# Substitutions in a nanobody designed against a transposase

Target transposase sequence: MSKRHILKEVNAKSMCGMEIVVEQIFENIFEKNLASSEIQQNWLPLSKIVISDKVINLDQDNSFAHPRTGKVFKVLNS

Starting nanobody, numbered sequentially along the chain: DVQLQASGGGSVQAGGSLRLSCVASQNIFIFEGIGWYRQVPGSQRERVALIINGLFLIAGSVEGRFTISRDNAKNSIYLQMNNLKPEDSAVYYCRAKRGGDYWGQGTQVTVSS

A model of the two together, with the target as the first chain:
Amino acid sequence: MSKRHILKEVNAKSMCGMEIVVEQIFENIFEKNLASSEIQQNWLPLSKIVISDKVINLDQDNSFAHPRTGKVFKVLNS
Amino acid sequence: DVQLQASGGGSVQAGGSLRLSCVASQNIFIFEGIGWYRQVPGSQRERVALIINGLFLIAGSVEGRFTISRDNAKNSIYLQMNNLKPEDSAVYYCRAKRGGDYWGQGTQVTVSS
């Protein structure tokens, strides 16, 4: 079962309150529901975002340094 | 010095399918990223698919309908578009990045209701 990935826009916020939109990578997981025999599709966020066609890893607190400016942002709602 | 040639566009009825092809003049393995964008007149180009770091990424808005694939032996990437809707009508461009950006010529996709 190959895993699929999508990009979804998410908000990120700096310490000074500046907000930007970045694309986070989500991974598709197929889970078999034994009670219904249906395969259920879920999308789980990875600790990875894409900025300017670069994949950037998020730290354990969902933060990253912007690759152009070095300014630190935290992805919201994770 | 990199050249990209996109093809496969055309007119289809809603619910139909099309497969776009993009052939690169160099081995596509050298690119930091390669993928597909689309543009409706008067709007900015929108990314619909990207291959980067071995990941095959699809925009959430077309998930389940579009698939991106790669054939390294043919220096090609493909965009399989299924269950097409009128809002998918656009000029589709392939794009590769290696330091700078390289764009193919667009191929028109028109989906009638």

All structures and binding outcomes described here are computational predictions, not measurements.

## Round 1: L50I + N53D + L55G + L57H

These CDR2 substitutions greatly reduce predicted binding, and the starting design remains the template. In that design, Leu57 lies against target His5, Leu7 and Ile25, Asn53 meets target Val55, and Leu50 and Leu55 make only marginal contact. The variant has no reliably modelled pose. Lost hydrophobic packing is a plausible cause, but no single substitution can be blamed.

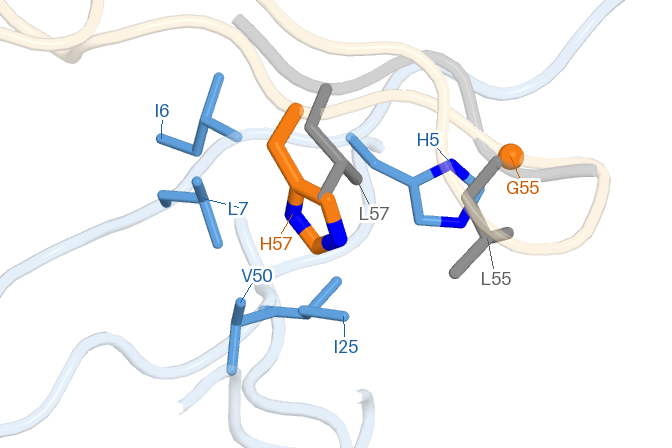
L57H and L55G, overlaid on the earlier design's pose near target His5, Leu7 and Ile25, with old side chains gray, new ones orange and target residues blue. These views use one predicted model apiece and draw its polar contacts as dashes; the description keeps to bonds found in a majority of the models.

## Round 2: L50Y

Predicted affinity increases with L50Y, which enters the template. In CDR2, Leu50 only grazes target Val50 and Asp53, whereas Tyr50 forms a hydrogen bond to that aspartate. Framework Arg47 trades its salt bridge with target Asp53 for a hydrogen bond to the backbone of target Ser52. The gain probably comes from giving the carboxylate a hydroxyl partner.

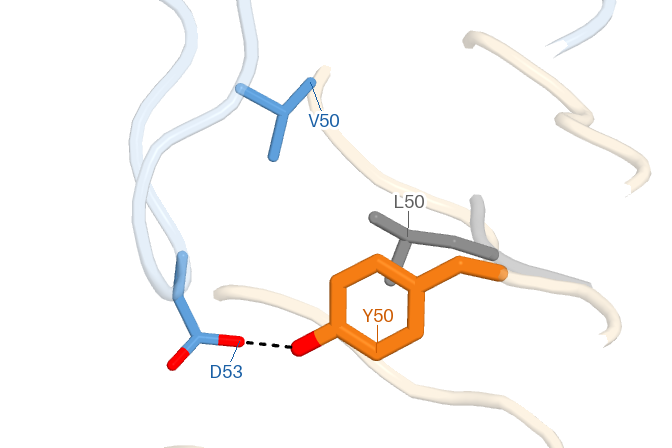
L50Y beside target Val50 and Asp53.

## Round 3: R95H

R95H leaves predicted binding unchanged and is not kept. The salt bridge from CDR3 Arg95 to target Asp53 disappears, as does the Tyr50 hydrogen bond. However, binder Tyr37 gains a hydrogen bond to the aspartate and Arg47 recovers its salt bridge, which may compensate.

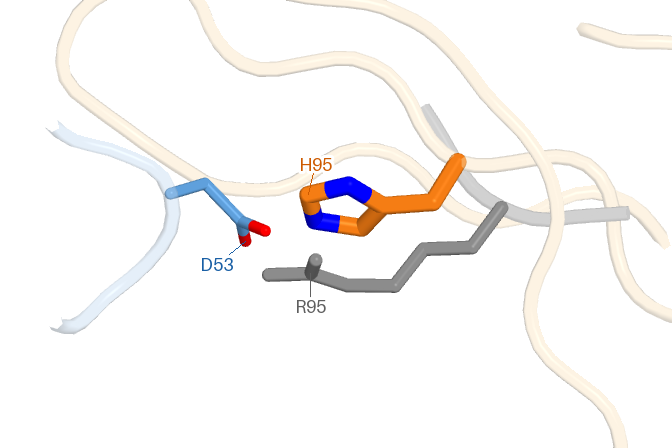
R95H next to target Asp53.

## Round 4: A59F

The A59F variant underperforms the template by a wide margin in silico and is dropped. Ala59, in CDR2, sits just within reach of target Leu7, between binder residues that hydrogen-bond to the target backbone. No dependable complex is obtained with phenylalanine, whose rigid ring may disrupt this pairing.

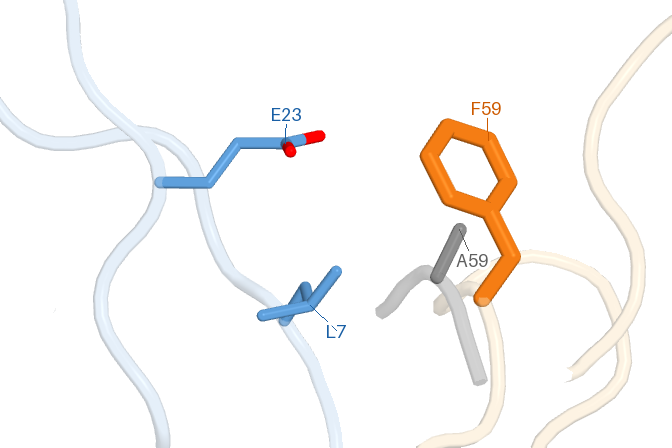
A59F near target Leu7 and Glu23.

## Round 5: I52F

With I52F, predicted affinity decreases sharply, so the template stands. Ile52 of CDR2 rests against target Asp53, Lys54 and Val55. The variant cannot be placed with confidence, suggesting that this site has too little room for an aromatic ring.

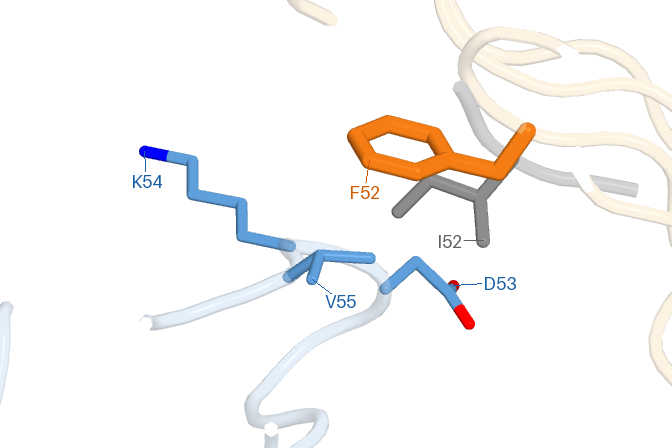
I52F with target Asp53, Lys54 and Val55.

## Round 6: A59V

Predicted binding is essentially unaffected by A59V, and alanine stays. Valine keeps the faint contact with target Leu7 and adds an equally faint one with target Glu23. The position seems to accept a modest increase in size without benefiting from it.

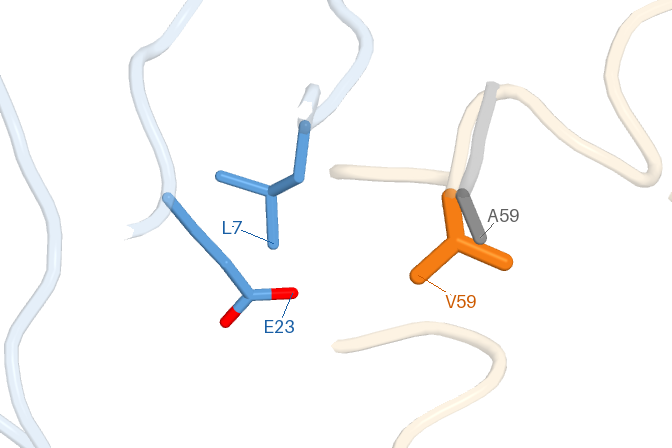
A59V near target Leu7 and Glu23.

## Round 7: L57W

L57W strongly reduces predicted binding and is discarded. Leu57 fits against His5, Leu7 and Ile25 on the target's strands, while the tryptophan variant yields no trustworthy pose. This patch may suit a compact aliphatic side chain better than a broad ring.

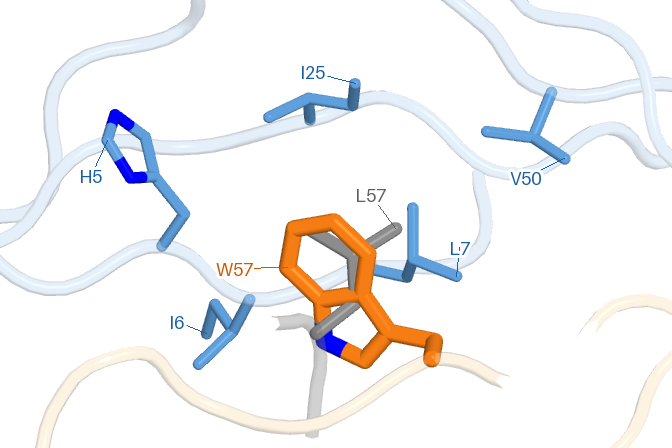
L57W among target His5, Leu7 and Ile25.

## Round 8: L55W

L55W outperforms the template in silico and is carried forward alongside L50Y. Where CDR2 Leu55 only brushes target His5 and Ile25, Trp55 packs against both and extends to target Leu46 and Lys48. Binder Arg47 also switches from target Ser52 back to its Asp53 salt bridge. The large indole likely covers surface that leucine cannot reach.

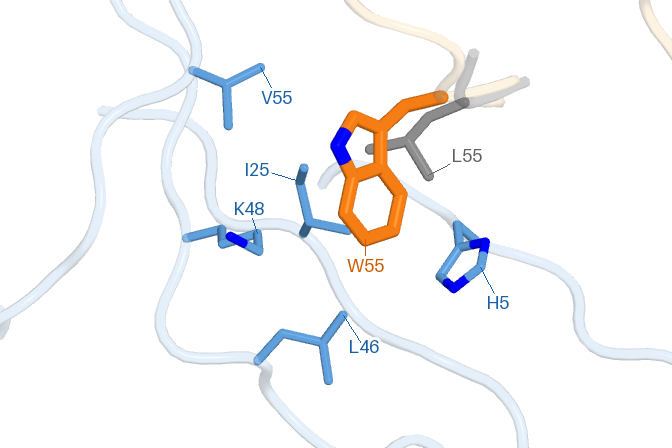
L55W with target His5, Ile25, Leu46 and Lys48.

## Round 9: Y50N + N53H + L57F + I58K

Predicted binding is greatly reduced by this combination, and the template is retained. The substitutions alter the Tyr50 donor to target Asp53, the Asn53 contact with target Val55, the Leu57 packing on target Leu7 and Ile25, and Ile58, whose backbone pairs with target His5 and Leu7. With no reliable pose the cause is unresolved, although a ring at position 57 is again a suspect.

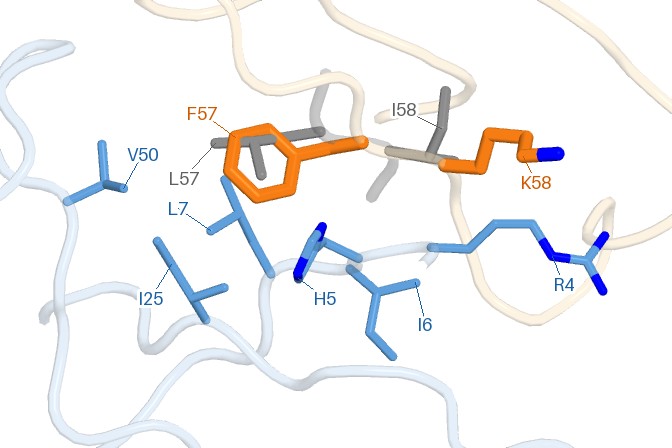
L57F and I58K near target His5, Ile6, Leu7 and Ile25.

## Round 10: N53H + W55Y + A59K + K97I

Predicted affinity decreases, and none of these substitutions is kept. Tyr55 retains the tryptophan's contacts except that with target Leu46, and binder Ile52 loses its packing on target Asp53. His53, Lys59 and Ile97 touch the same target residues as their predecessors. The smaller ring at position 55 may contribute, but its effect is not isolated.

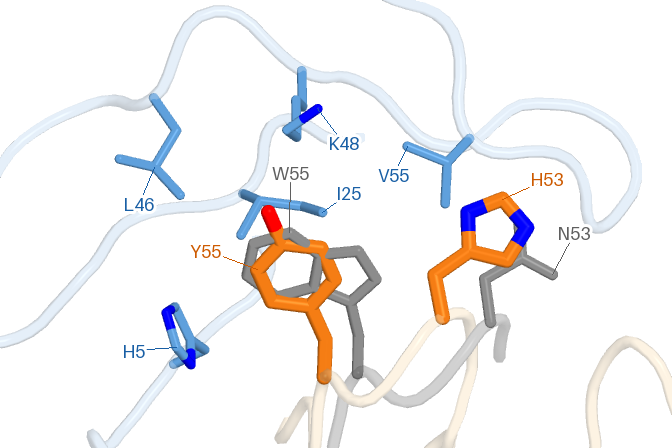
W55Y and N53H with target His5, Ile25, Leu46, Lys48 and Val55.

## Round 11: I30L + G33S + Y50L + I52V

Predicted binding is improved, and this variant, which retains Trp55, becomes the template. In CDR1, Ser33 hydrogen-bonds to and packs against target Asp53, where glycine made no stable contact, while position 30 stays off the interface. Position 50 returns to leucine, exchanging its hydrogen bond to the aspartate for packing, and Val52 keeps only the contact with target Val55.

Binder Lys97 moves from target Asp53 to a hydrogen bond with the backbone of target Ser52, and binder Asp101 no longer holds its negative charge near the target aspartate. Serine may take over the role of the tyrosine hydroxyl, though the gain belongs to the set as a whole.

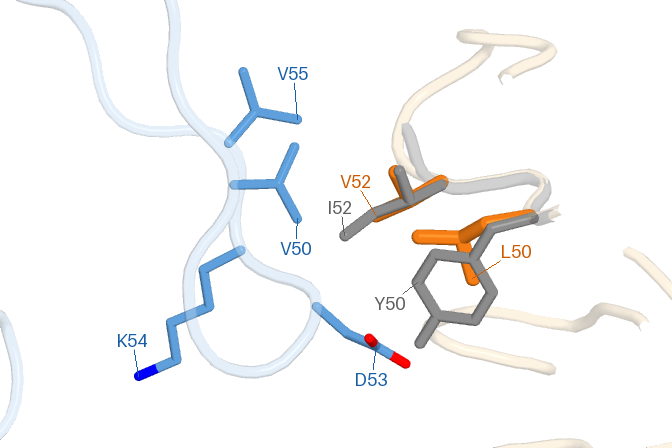
I52V and Y50L beside target Val50, Asp53, Lys54 and Val55.

## Round 12: F56Y

F56Y performs on a par with the template in silico and is not adopted. Either ring at this CDR2 position only skims target His5, so the added hydroxyl apparently finds no useful partner.

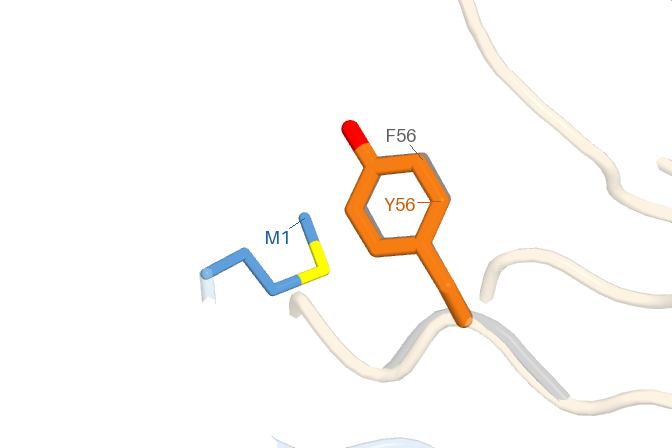
F56Y with target Met1.

## Round 13: S33N

S33N reduces predicted binding, so serine remains. Asn33 hydrogen-bonds to the backbone of target Asp53 but lacks serine's packing against that residue, and binder Lys97 loses its bond to target Ser52. The short hydroxyl side chain seems to fit this target loop better than the longer amide.

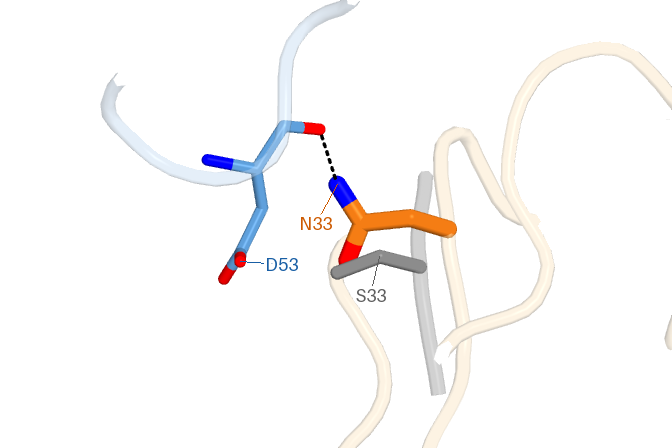
S33N next to target Asp53.

## Round 14: L50K

The L50K variant underperforms in silico and is set aside. Lys50 forms a salt bridge with target Asp53, but binder Arg47 loses its own. Val52 shifts from target Val55 to Asp53, and framework Gly60 loses its backbone hydrogen bond to target Leu7. Another positive charge here appears to displace existing interactions instead of adding to them.

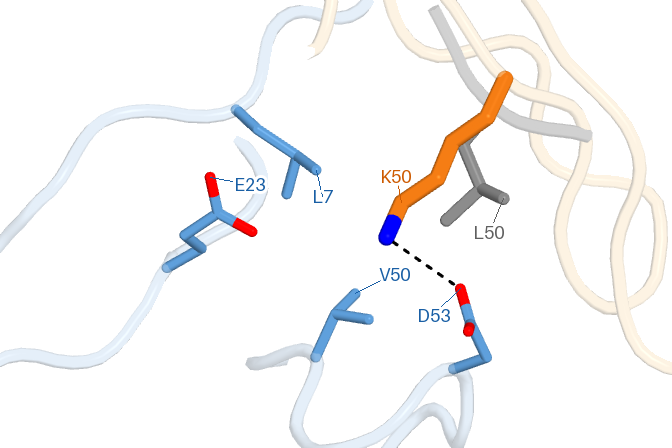
L50K among target Leu7, Glu23, Val50 and Asp53.

## Round 15: S33Q + V52M + N53R + L57F

Predicted affinity decreases steeply, leaving the template as it is. Gln33 bonds to the backbone of target Ser52 instead of Asp53, Met52 moves from target Val55 to Val50 and Asp53, and Arg53 has no lasting contact. Phe57 adds packing on target His5 and Ile6, yet binder Ile58 and Gly60 both lose their backbone bonds to target Leu7. Together, the larger side chains may pry the paired backbones apart.

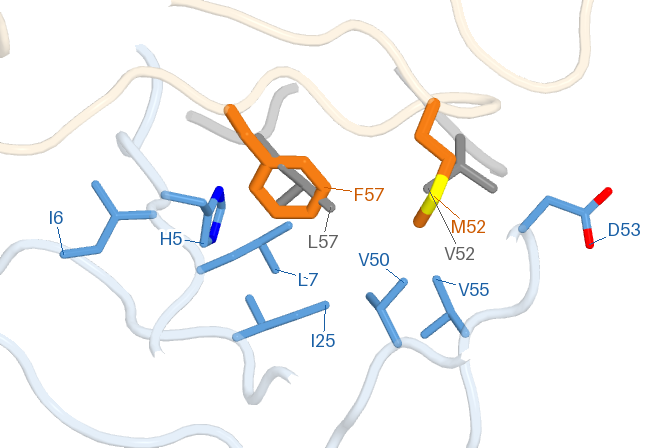
L57F and V52M with target His5, Leu7, Ile25, Val50, Asp53 and Val55.

## Round 16: V52L + N53K + F56P + I58V

This set markedly underperforms the template in silico and is not retained. Leu52 extends its packing to target Val50 and Asp53, while Lys53 and Pro56 remain peripheral. Val58 lacks the backbone bond to target His5, and Gly60 loses its bond to target Leu7. Weakened backbone pairing is a likely explanation, whether from proline's constrained geometry, crowding at position 52 or another of the changes.

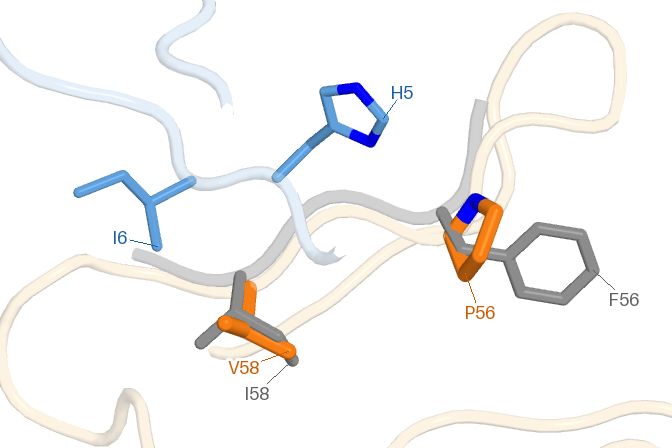
I58V and F56P near target His5 and Ile6.

## Round 17: F29L

Predicted binding is unchanged by F29L, and the template keeps phenylalanine. Neither residue at this CDR1 position contacts the target consistently. Binder Lys97 gains packing on target Asp53, without evident benefit.

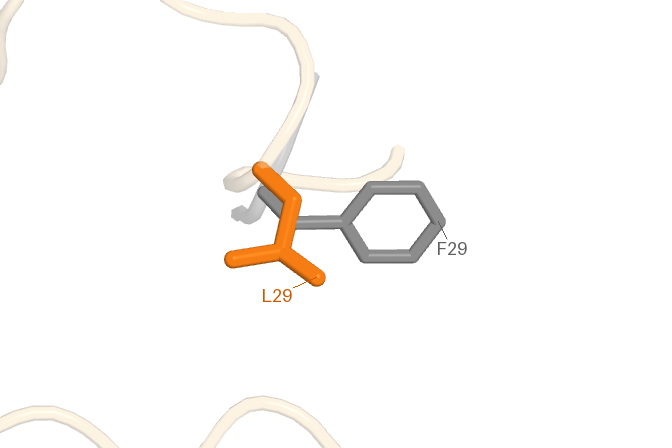
F29L, with no target residue close enough to be drawn.

## Round 18: N53A

N53A has no appreciable effect on predicted affinity and is not carried forward. In this template Asn53 only grazes target Val55, as does alanine, so the amide seems dispensable. Binder Leu50 loses its packing on target Asp53 at no apparent cost.

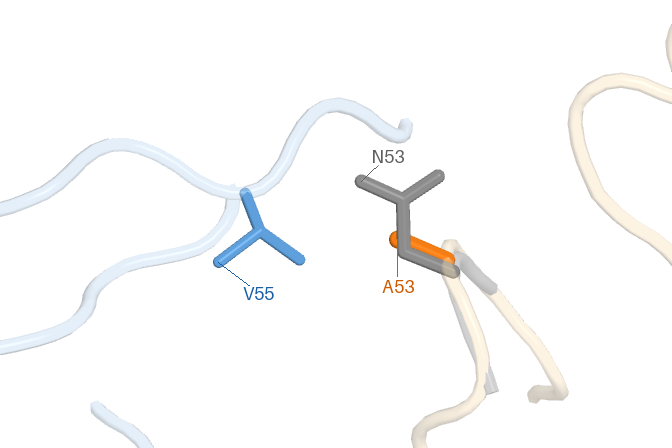
N53A beside target Val55.

## Round 19: D101A

With D101A, predicted binding stays about the same, and aspartate is retained. Neither side chain at this CDR3 position makes a stable target contact. Asp101 has been clear of target Asp53 since round 11, so there is probably little repulsion left to relieve.

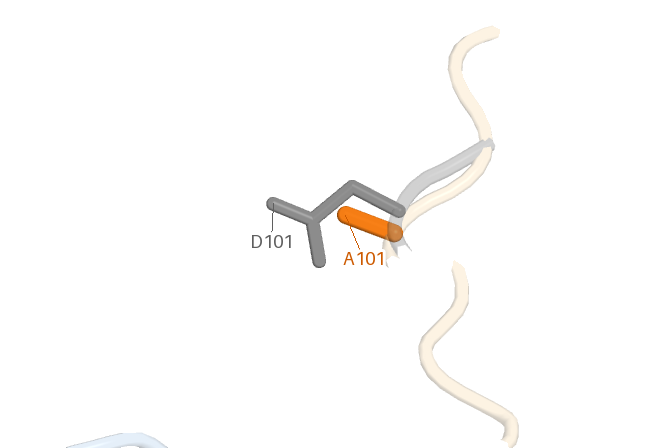
D101A, with no target residue near enough to be shown.

## Final design

The best design is the round 11 template, which carries I30L + G33S + I52V + L55W, with position 50 back at its original leucine. Its predicted binding is greatly improved over the start, and its interface is modelled with confidence.

Final sequence: DVQLQASGGGSVQAGGSLRLSCVASQNIFLFESIGWYRQVPGSQRERVALIVNGWFLIAGSVEGRFTISRDNAKNSIYLQMNNLKPEDSAVYYCRAKRGGDYWGQGTQVTVSS

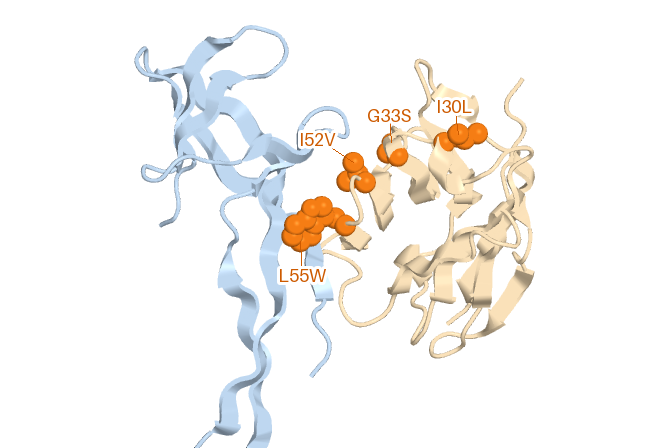
The final complex, with the target pale blue, the binder pale orange and side chains that differ from the start as orange spheres.

## What the predictions favor

Along the target's strands, the predictions favor intact backbone pairing, from binder Ile58 to target His5 and Leu7 and from binder Gly60 to target Leu7. Beside it they favor leucine at position 57, against target Leu7 and Ile25, and a large aromatic, tryptophan, at position 55, spanning target His5, Ile25, Leu46 and Lys48. Framework Glu63, never varied, forms a salt bridge with target Arg4 and contacts target Ile6, Gln41 and Trp43.

At the target's Asp53 loop, a hydroxyl donor appears useful, whether Tyr50 or, in the best design, Ser33 accompanied by Leu50 and a compact Val52 on target Val55. Binder Arg47 forms salt bridges with target Glu23 and Asp53, and Lys97 bonds to the backbone of target Ser52. Arg95 also pairs with the aspartate, although histidine is tolerated there in an earlier template.

The predictions disfavor phenylalanine at binder positions 52 and 59, tryptophan at 57, asparagine at 33 and lysine at 50. Other rings at 57 occur only in combinations that fare poorly, and the single substitutions at 29, 53, 56 and 101 make little difference. Added bulk or charge is best avoided wherever it costs backbone pairing with the target.